A glutamate lies among histidines and a tyrosine in a pocket of this target, a cupin from Bacillota. The binder is a nanobody that places a lysine against that glutamate. All structures here are computed, and whether a mutation helps or hurts binding is a prediction that no measurement has confirmed.

The target sequence is: MSIEPEVTIARKKDGLRLTSSNDVFVVEPLFQTHGSMEFYRGYIQPLGQYFSEAHQHGVIEYVTVMAGRLTVEVDGNTYHLDEHDSIRFRADRSHKYVNPSETLTILHFVISYNNR

The starting nanobody is: QVQLVESGGGSVQAGGSLRLSCAASGYTSSIAAMGWFRQAPGKEREGVAALNVRGGNTYYADSVKGRFTVSLDNAKNTVYLQMNSLKPEDTALYYCAANLRSYKFPFGPSQFDYWGQGTQVTVSA

A model of the two together, with the target as the first chain:
């Protein structure tokens, strides 16, 4: 069933947006590959925080700061990222994103699932 | 196997409110997320609101943010969509959906394995 073109483009003007209930976190899906990999753009409002529950076993999350700053809290540790820094962590545990600054944080997220 | 049954659709004038319900039955203990999608005539099915069952995180399409609220009654295995300040452009067939896998953002229709039959919402000017 899943015959995909060799080249696909995610146009900003055609993208969808999901907003968290408190308006702090906005997510734009870029690519989704039948539950094996997902690629998103995210925005975190100034001083905003977003808690993410544990995902299923073996899920890996890669985050790159495209603009602004990001703090990631996972496994009882805190990691501070500046613009263009990237972090990779096991996302089968709960984690939290924090925008520690008074400016918008823009992120790219890649989520790798191991159940496909 | 999960079965989903929507109810609460109907006709209302602009500015009005409706509350949709979606009762889940079957193998419900493994549901990871539930959500609402809609399809207007001539349009593709689009996500409206979604909820992660365990963490309680909720997400809304920009077009409904601030007007619609998704919630879950875990004891009844029922998800609700409270729709306030309805507009004619909200007219569509509304579908409930569920998945069993814990995605980071349960947004896309391809992430959902189980679907209801849909309930019609019509908003007149």
């Amino acid at each position: 069933m899943s015959i995909e073109p060799e080249v696909t483009i995610a146009r900003k003007k055609d993208g969808l947006r999901l907003t968290s209930s408190n308006d702090v976190f906005v997510v734009e899906p870029l690519f989704q590959t039948h539950g094996s990999m997902e690629f998103y753009r995210g925005y975190i409002q100034p001083l905003g925080q977003y808690f993410s529950e544990a995902h299923q076993h073996g899920v890996i999350e890669y985050v790159t700061v495209m603009a602004g700053r990001l703090t990631v809290e996972v496994d009882g540790n805190t990691y501070h990222l500046d613009e263009h820094d990237s972090i990779r962590f096991r996302a089968d545990r709960s984690h939290k994103y924090v925008n520690p600054s008074e400016t918008l944080t823009i992120l790219h997220f890649v989520i790798s699932y191991n159940n496909r | 196997q999960v079965q989903l049954v929507e109810s609460g659709g109907g006709s209302v004038q602009a500015g009005g409110s409706l509350r949709l319900s979606c009762a889940a039955s079957g193998y419900t203990s493994s549901i990871a997320a539930m959500g609402w999608f809609r399809q207007a005539p001539g349009k593709e099915r689009e996500g409206v609101a979604a909820l992660n069952v365990r963490g309680g995180n909720t997400y809304y399409a920009d077009s409904v943010k601030g007007r619609f609220t998704v919630s879950l009654d875990n004891a009844k295995n029922t998800v609700y969509l409270q729709m306030n300040s309805l507009k004619p452009e909200d007219t569509a067939l509304y579908y409930c959906a569920a998945n069993l896998r814990s995605y980071k953002f349960p947004f896309g229709p391809s992430q959902f394995d189980y679907w209801g039959q849909g309930t019609q919402v019509t908003v007149s000017a």

Numbering runs sequentially along each chain and follows no antibody scheme. At the outset, the binder's CDR3 loop puts Lys104 against the target's Glu61, while CDR2 and the neighboring framework run along the target's Arg17 to Asp23. Each candidate is compared with the parent sequence, the best design so far, which changes only when a candidate improves on it. Mutated residues always belong to the binder, and the partners they touch belong to the target.

What happens on changing serine 110 to tyrosine, at a CDR3 position with no steady target contact? The mutation is computed to be favorable and enters the parent sequence. Tyr110 rests against His34, probably because the ring spans a gap that serine cannot.

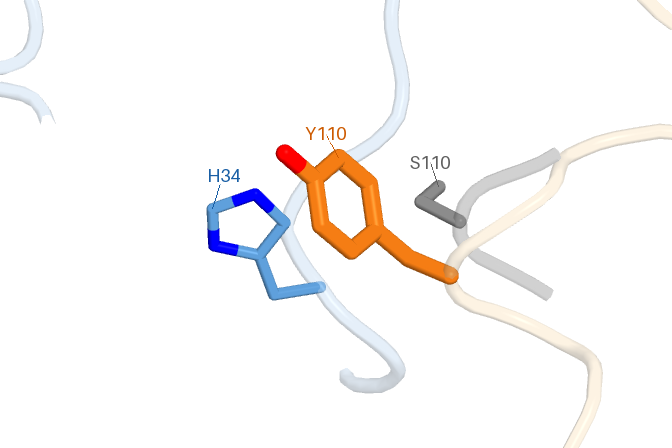
Serine 110 to tyrosine beside His34, with the old side chain in gray, the new one in orange and the target's residues in blue. Throughout, dashed lines are the polar contacts of just the one model drawn; the text follows the consensus of the predictions, so the two can differ.

Arg101, in CDR3, only grazes Gly35, Gln56 and Tyr113, so what comes of arginine 101 to asparagine? The calculation disfavors it. Asn101 keeps a faint touch on Gln56, and such marginal contacts do not explain the loss.

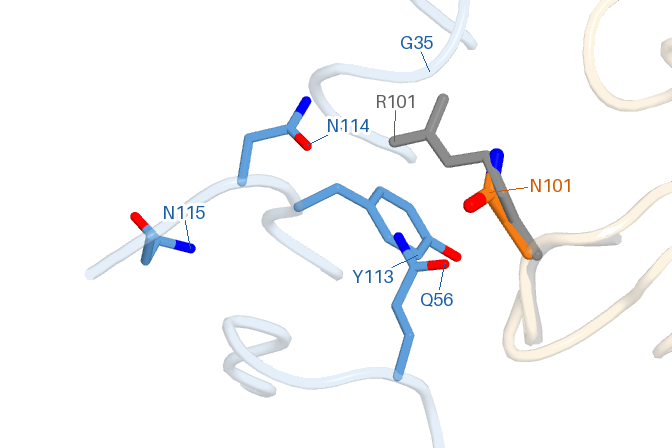
Arginine 101 to asparagine, with the target's Gly35, Gln56 and Tyr113.

In CDR2, Thr58 hydrogen bonds to Ser21 through both backbone and side chain. How does threonine 58 to alanine fare? The computed result is about the same, and the parent sequence stands. Ala58 keeps the backbone bond, which suggests that the hydroxyl adds little.

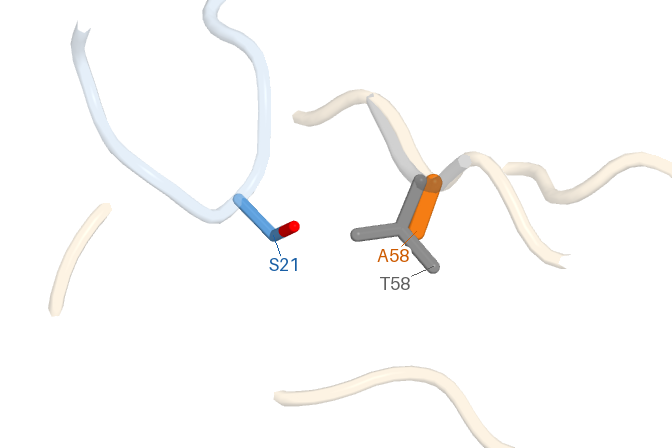
Threonine 58 to alanine, with the target's Ser21.

Lys104 forms a salt bridge with Glu61, hydrogen bonds to Ser52, His95 and Tyr97, and lies against His55, Phe109 and Ile111. What does lysine 104 to arginine do? It is computed to be unfavorable. The salt bridge survives, but contact with Tyr97 and Phe109 disappears. The pocket seems to suit lysine's compact ammonium tip better than a broad, flat guanidinium group.

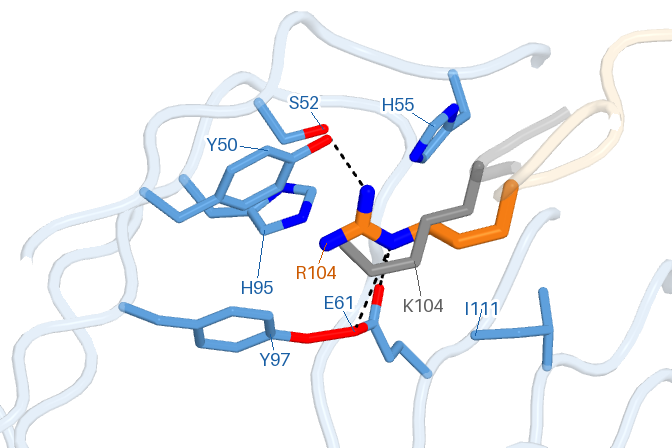
Lysine 104 to arginine, with the target's Ser52, His55, Glu61, His95 and Tyr97.

Gly108, in CDR3, makes no lasting contact, so where does glycine 108 to leucine lead? This candidate is favored by the calculation and becomes the parent sequence. Leu108 settles against Pro29 and Gln32, likely burying surface that glycine leaves open. Nearby, the binder's Ser102 gains a hydrogen bond to the target's His55.

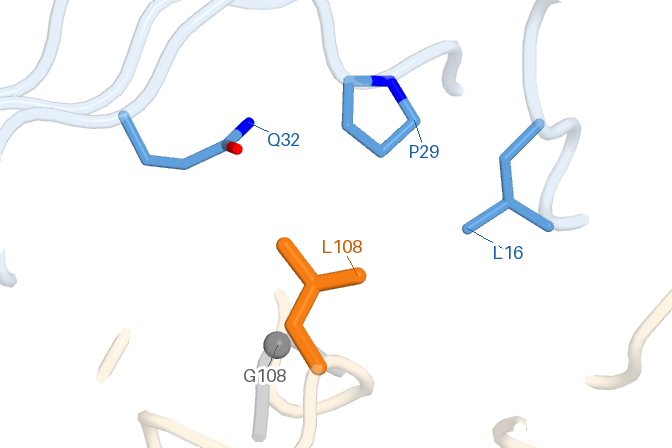
Glycine 108 to leucine, with the target's Leu16, Pro29 and Gln32.

Besides that bond to His55, Ser102 uses its backbone to bond to Gln56. What follows from serine 102 to lysine? The calculation sees little difference, so serine stays. Lys102 gives up the bond to His55 but lies along His55 and Gln56, with added backbone bonding to the latter, plausibly an even trade.

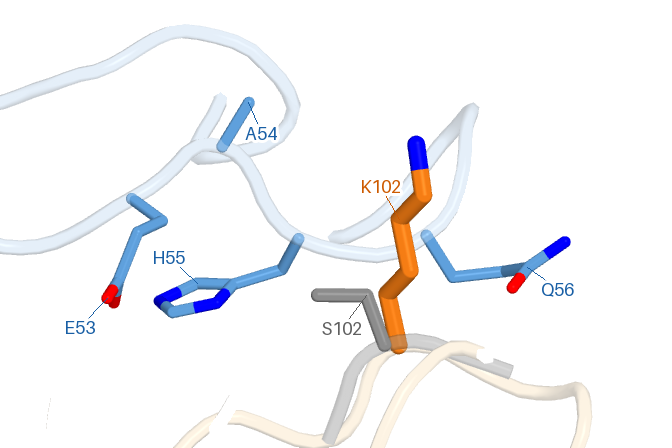
Serine 102 to lysine, with the target's His55 and Gln56.

By now Tyr110 lies against Gln32, Gly35 and Glu38 and hydrogen bonds to Glu38, while Arg101 brushes Gln56. How does arginine 101 to phenylalanine work together with tyrosine 110 to lysine? The pair is computed to be unfavorable. Phe101 gains packing against Gln56 and Tyr113, but Lys110 hardly reaches Gln32 and makes no salt bridge with Glu38. Losing the tyrosine's contacts may be the cost, though either mutation could contribute.

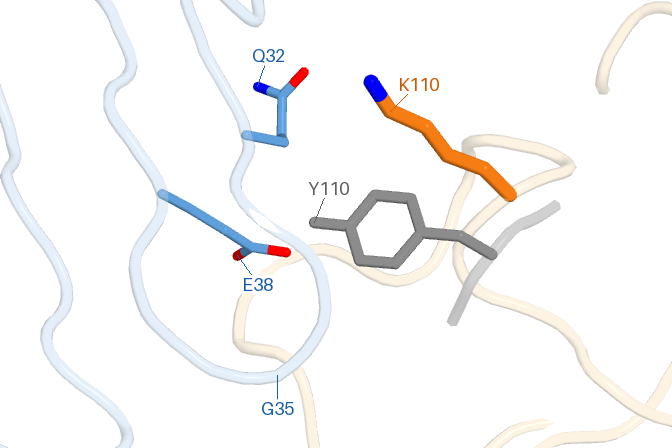
Tyrosine 110 to lysine, with the target's Gln32, Gly35 and Glu38.

What about tyrosine 110 to serine alone, at that same patch of Gln32, Gly35 and Glu38? The calculation disfavors the reversal. Ser110 holds no steady contact, so a hydroxyl appears to need the ring to carry it to the target.

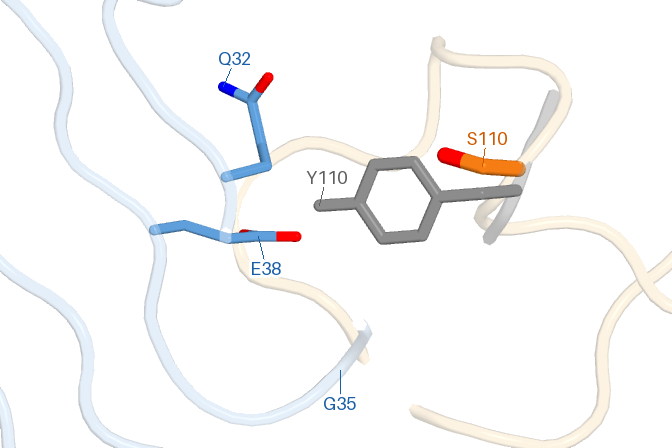
Tyrosine 110 to serine, with the target's Gln32, Gly35 and Glu38.

Thr58 still bonds to Ser21, and Phe107, in CDR3, leans on Leu18. What is the effect of threonine 58 to alanine with phenylalanine 107 to glutamate? This candidate is computed to be strongly unfavorable. Glu107 still touches Leu18, but the pose shifts, and the binder's Ala58 and Tyr60 lack the backbone bonds to the target's Ser21 and Thr19. Since the alanine alone was neutral in an earlier parent, suspicion falls on placing a charge against a hydrophobic leucine.

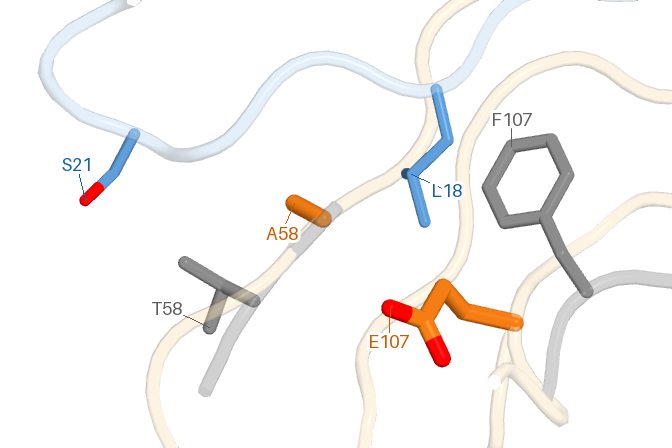
Threonine 58 to alanine and phenylalanine 107 to glutamate, with the target's Leu18 and Ser21.

Asn57, in CDR2, hydrogen bonds to Tyr50 and the backbone of Phe51, while Phe105, in CDR3, nestles among Phe25, Val27, Tyr40 and Tyr50. How do asparagine 57 to valine and phenylalanine 105 to leucine do? Together they are disfavored by the calculation. Val57 touches Ser20 and Tyr50 without those bonds, and Leu105 reaches only Val27 and Tyr40. Lost polar bonds, a less well filled aromatic hollow, or both could be responsible.

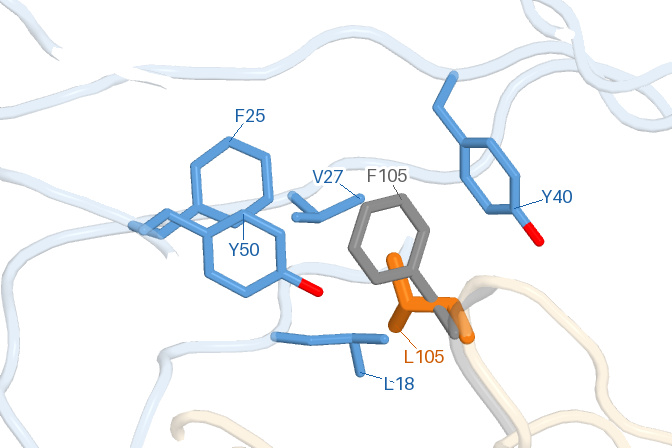
Phenylalanine 105 to leucine, with the target's Phe25, Val27, Tyr40 and Tyr50.

Asn52, in CDR2, sits against Glu53 and hydrogen bonds to it. What does asparagine 52 to glycine bring? The computed outcome is essentially unchanged, and the mutation is not kept. Gly52 has no steady contact, while the binder's Gln111 gains a bond to the target's Tyr40. The bond to Glu53 may be worth little, or its loss may be offset.

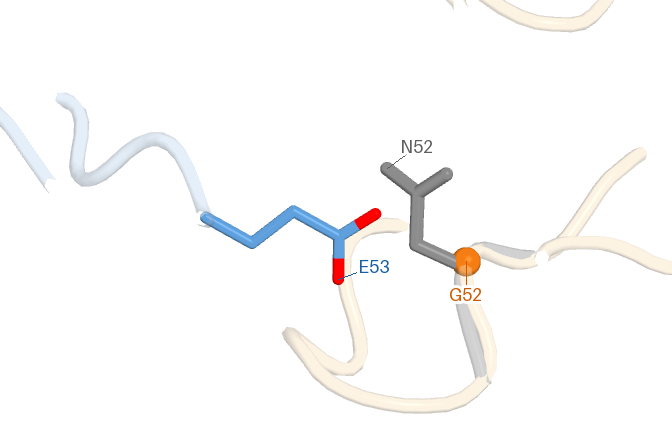
Asparagine 52 to glycine, with the target's Glu53.

Next to Thr58 and its bonds to Ser21, Tyr59 lies against Tyr50 and hydrogen bonds to it. What results from threonine 58 to alanine with tyrosine 59 to arginine? The calculation favors the pair, and both pass into the parent sequence. Arg59 keeps a bond to Tyr50 and lays its long side chain against Leu18, while Ala58 only skims Thr19 to Ser21. Given the alanine's earlier neutrality, arginine is the likelier source of the gain, though it is never tested alone.

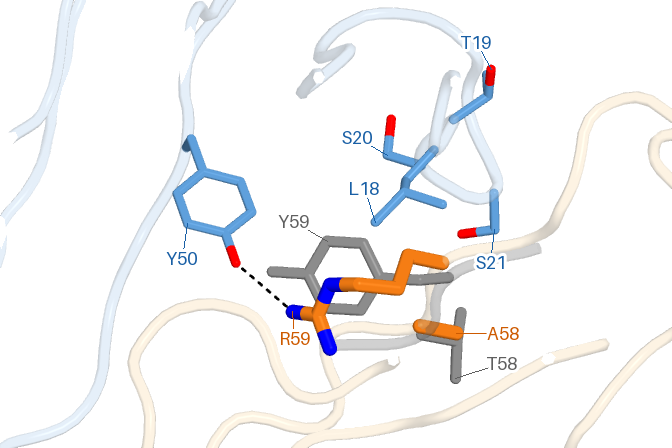
Threonine 58 to alanine and tyrosine 59 to arginine, with the target's Leu18, Ser21 and Tyr50.

Gly55, in CDR2, lightly touches Glu53, and Phe107 remains on Leu18. Where do glycine 55 to aspartate and phenylalanine 107 to arginine take the design? They are strongly disfavored by the calculation, which finds no reliable binding arrangement. There are thus no contacts to interpret. Repulsion from Glu53 and a charge beside Leu18 are both possible causes.

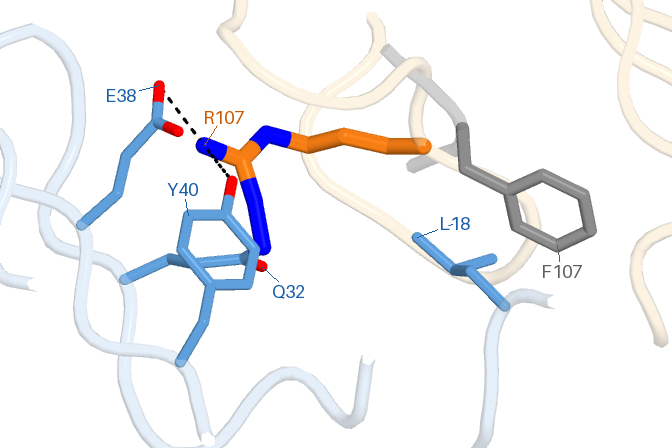
Phenylalanine 107 to arginine, with the target's Leu18, Gln32, Glu38 and Tyr40.

Arg101 brushes Gln56 and Asn115, and Tyr110 covers Gln32 and bonds to Glu38. How does arginine 101 to threonine fare with tyrosine 110 to leucine? The combination is computed to be highly unfavorable. Thr101 scarcely meets Gln56, and Leu110 contacts Gln32 and His34 but cannot hydrogen bond to Glu38 through its side chain. Other single mutations at both positions were disfavored, so each may share in the loss.

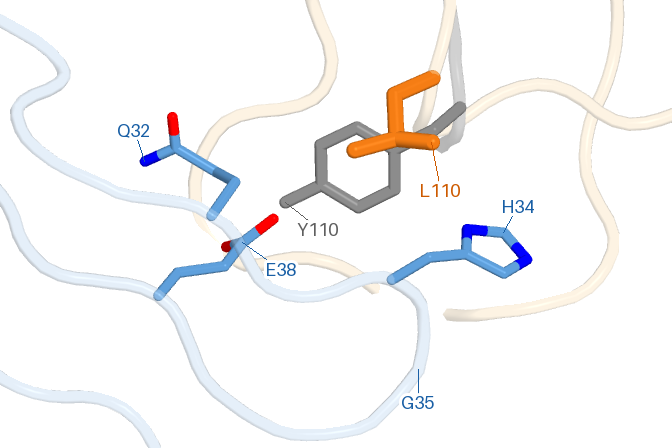
Tyrosine 110 to leucine, with the target's Gln32, His34 and Glu38.

With Phe107 on Leu18 and Leu108 on Pro29 and Gln32, what comes of phenylalanine 107 to isoleucine plus leucine 108 to aspartate? The calculation disfavors this candidate by a wide margin. Ile107 still meets Leu18, but Asp108 loses Pro29, and the binder's Arg59 no longer rests on the target's Leu18. A smaller side chain and a new charge may both disturb this nonpolar patch, and their effects cannot be separated.

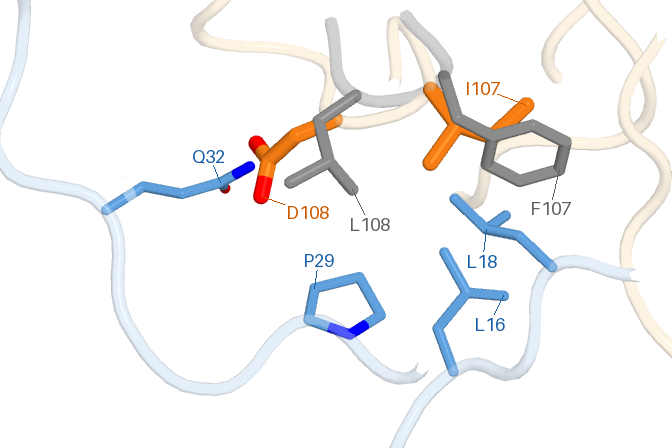
Phenylalanine 107 to isoleucine and leucine 108 to aspartate, with the target's Leu18, Pro29 and Gln32.

Ser102 bonds to His55 and, through its backbone, to Gln56, so what does serine 102 to leucine do? It is computed to be strongly unfavorable. Leu102 touches His55 but makes neither bond. Size alone is an unlikely cause, since lysine was tolerated. The branched, nonpolar side chain may instead pull the backbone away from Gln56, a contact that lysine preserved.

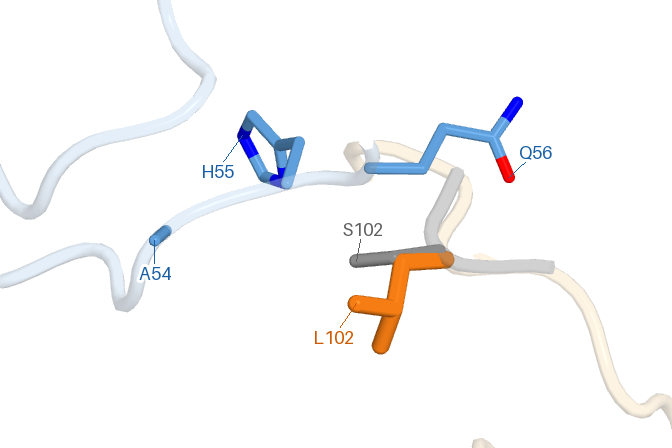
Serine 102 to leucine, with the target's His55 and Gln56.

Phe105 still sits among Phe25, Val27, Tyr40 and Tyr50. What is the effect of phenylalanine 105 to glycine? The calculation comes down heavily against it. The binder adopts a different pose, with Gly105 merely skimming Thr19, Ser20 and Tyr50. The ring probably serves as an anchor that positions the whole nanobody.

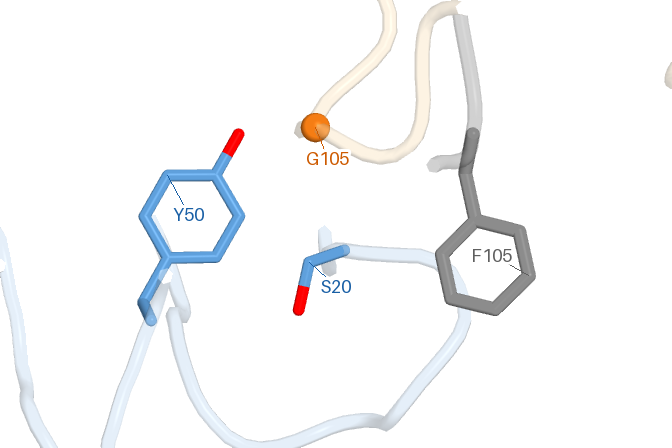
Phenylalanine 105 to glycine, with the old binder laid onto the new pose near the target's Ser20 and Tyr50.

Arg54, in CDR2, has only a glancing contact with Glu53. How does arginine 54 to glycine turn out? This mutation is computed to be unfavorable. Gly54 is just as loosely in touch, so the contacts offer no explanation. Lost attraction to the glutamate or a more flexible loop might account for it.

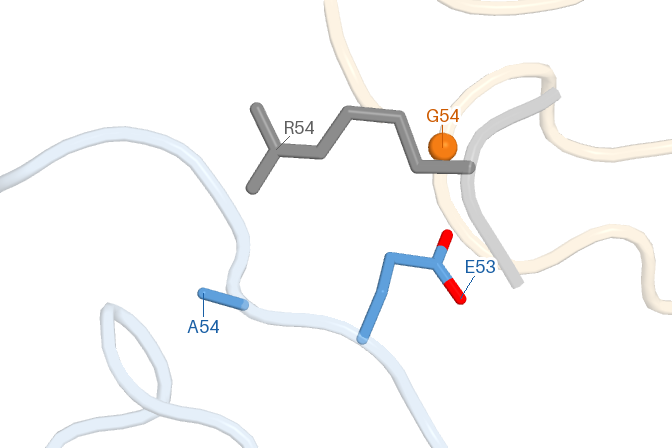
Arginine 54 to glycine, with the target's Glu53 and Ala54.

The best design overall carries threonine 58 to alanine, tyrosine 59 to arginine, glycine 108 to leucine and serine 110 to tyrosine. It is computed to be far more favorable than the start, with a confidently predicted interface.

Its sequence is: QVQLVESGGGSVQAGGSLRLSCAASGYTSSIAAMGWFRQAPGKEREGVAALNVRGGNARYADSVKGRFTVSLDNAKNTVYLQMNSLKPEDTALYYCAANLRSYKFPFLPYQFDYWGQGTQVTVSA

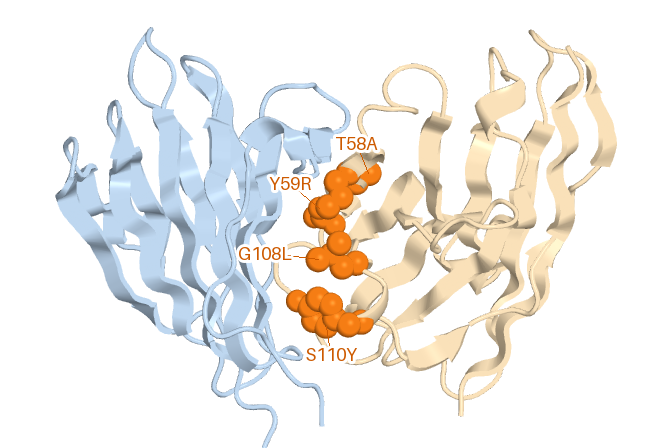
The whole final complex, with the target in pale blue, the binder in pale orange and the side chains that differ from the start as orange spheres.

For this target, the predictions favor an interface built around the binder's CDR3, with lysine at 104 reaching the target's Glu61 and phenylalanine at 105 filling the aromatic hollow. They favor leucine at binder position 108 over the target's Pro29, and tyrosine at 110 for both packing and a bond to the target's Glu38. Position 102 does best with a side chain that preserves the backbone bond to the target's Gln56. On evidence from paired mutations, they also favor phenylalanine at 107 and arginine at 59 against the target's Leu18, and asparagine at 57 beside its Tyr50.

Binder positions 52 and 58 appear forgiving, whereas the arginines at 54 and 101 seem worth keeping despite their sparse contacts. The predictions argue against swapping arginine into the lysine pocket, removing the rings at 105 or 110, putting leucine at 102 and, more tentatively, placing charges at 107 or 108.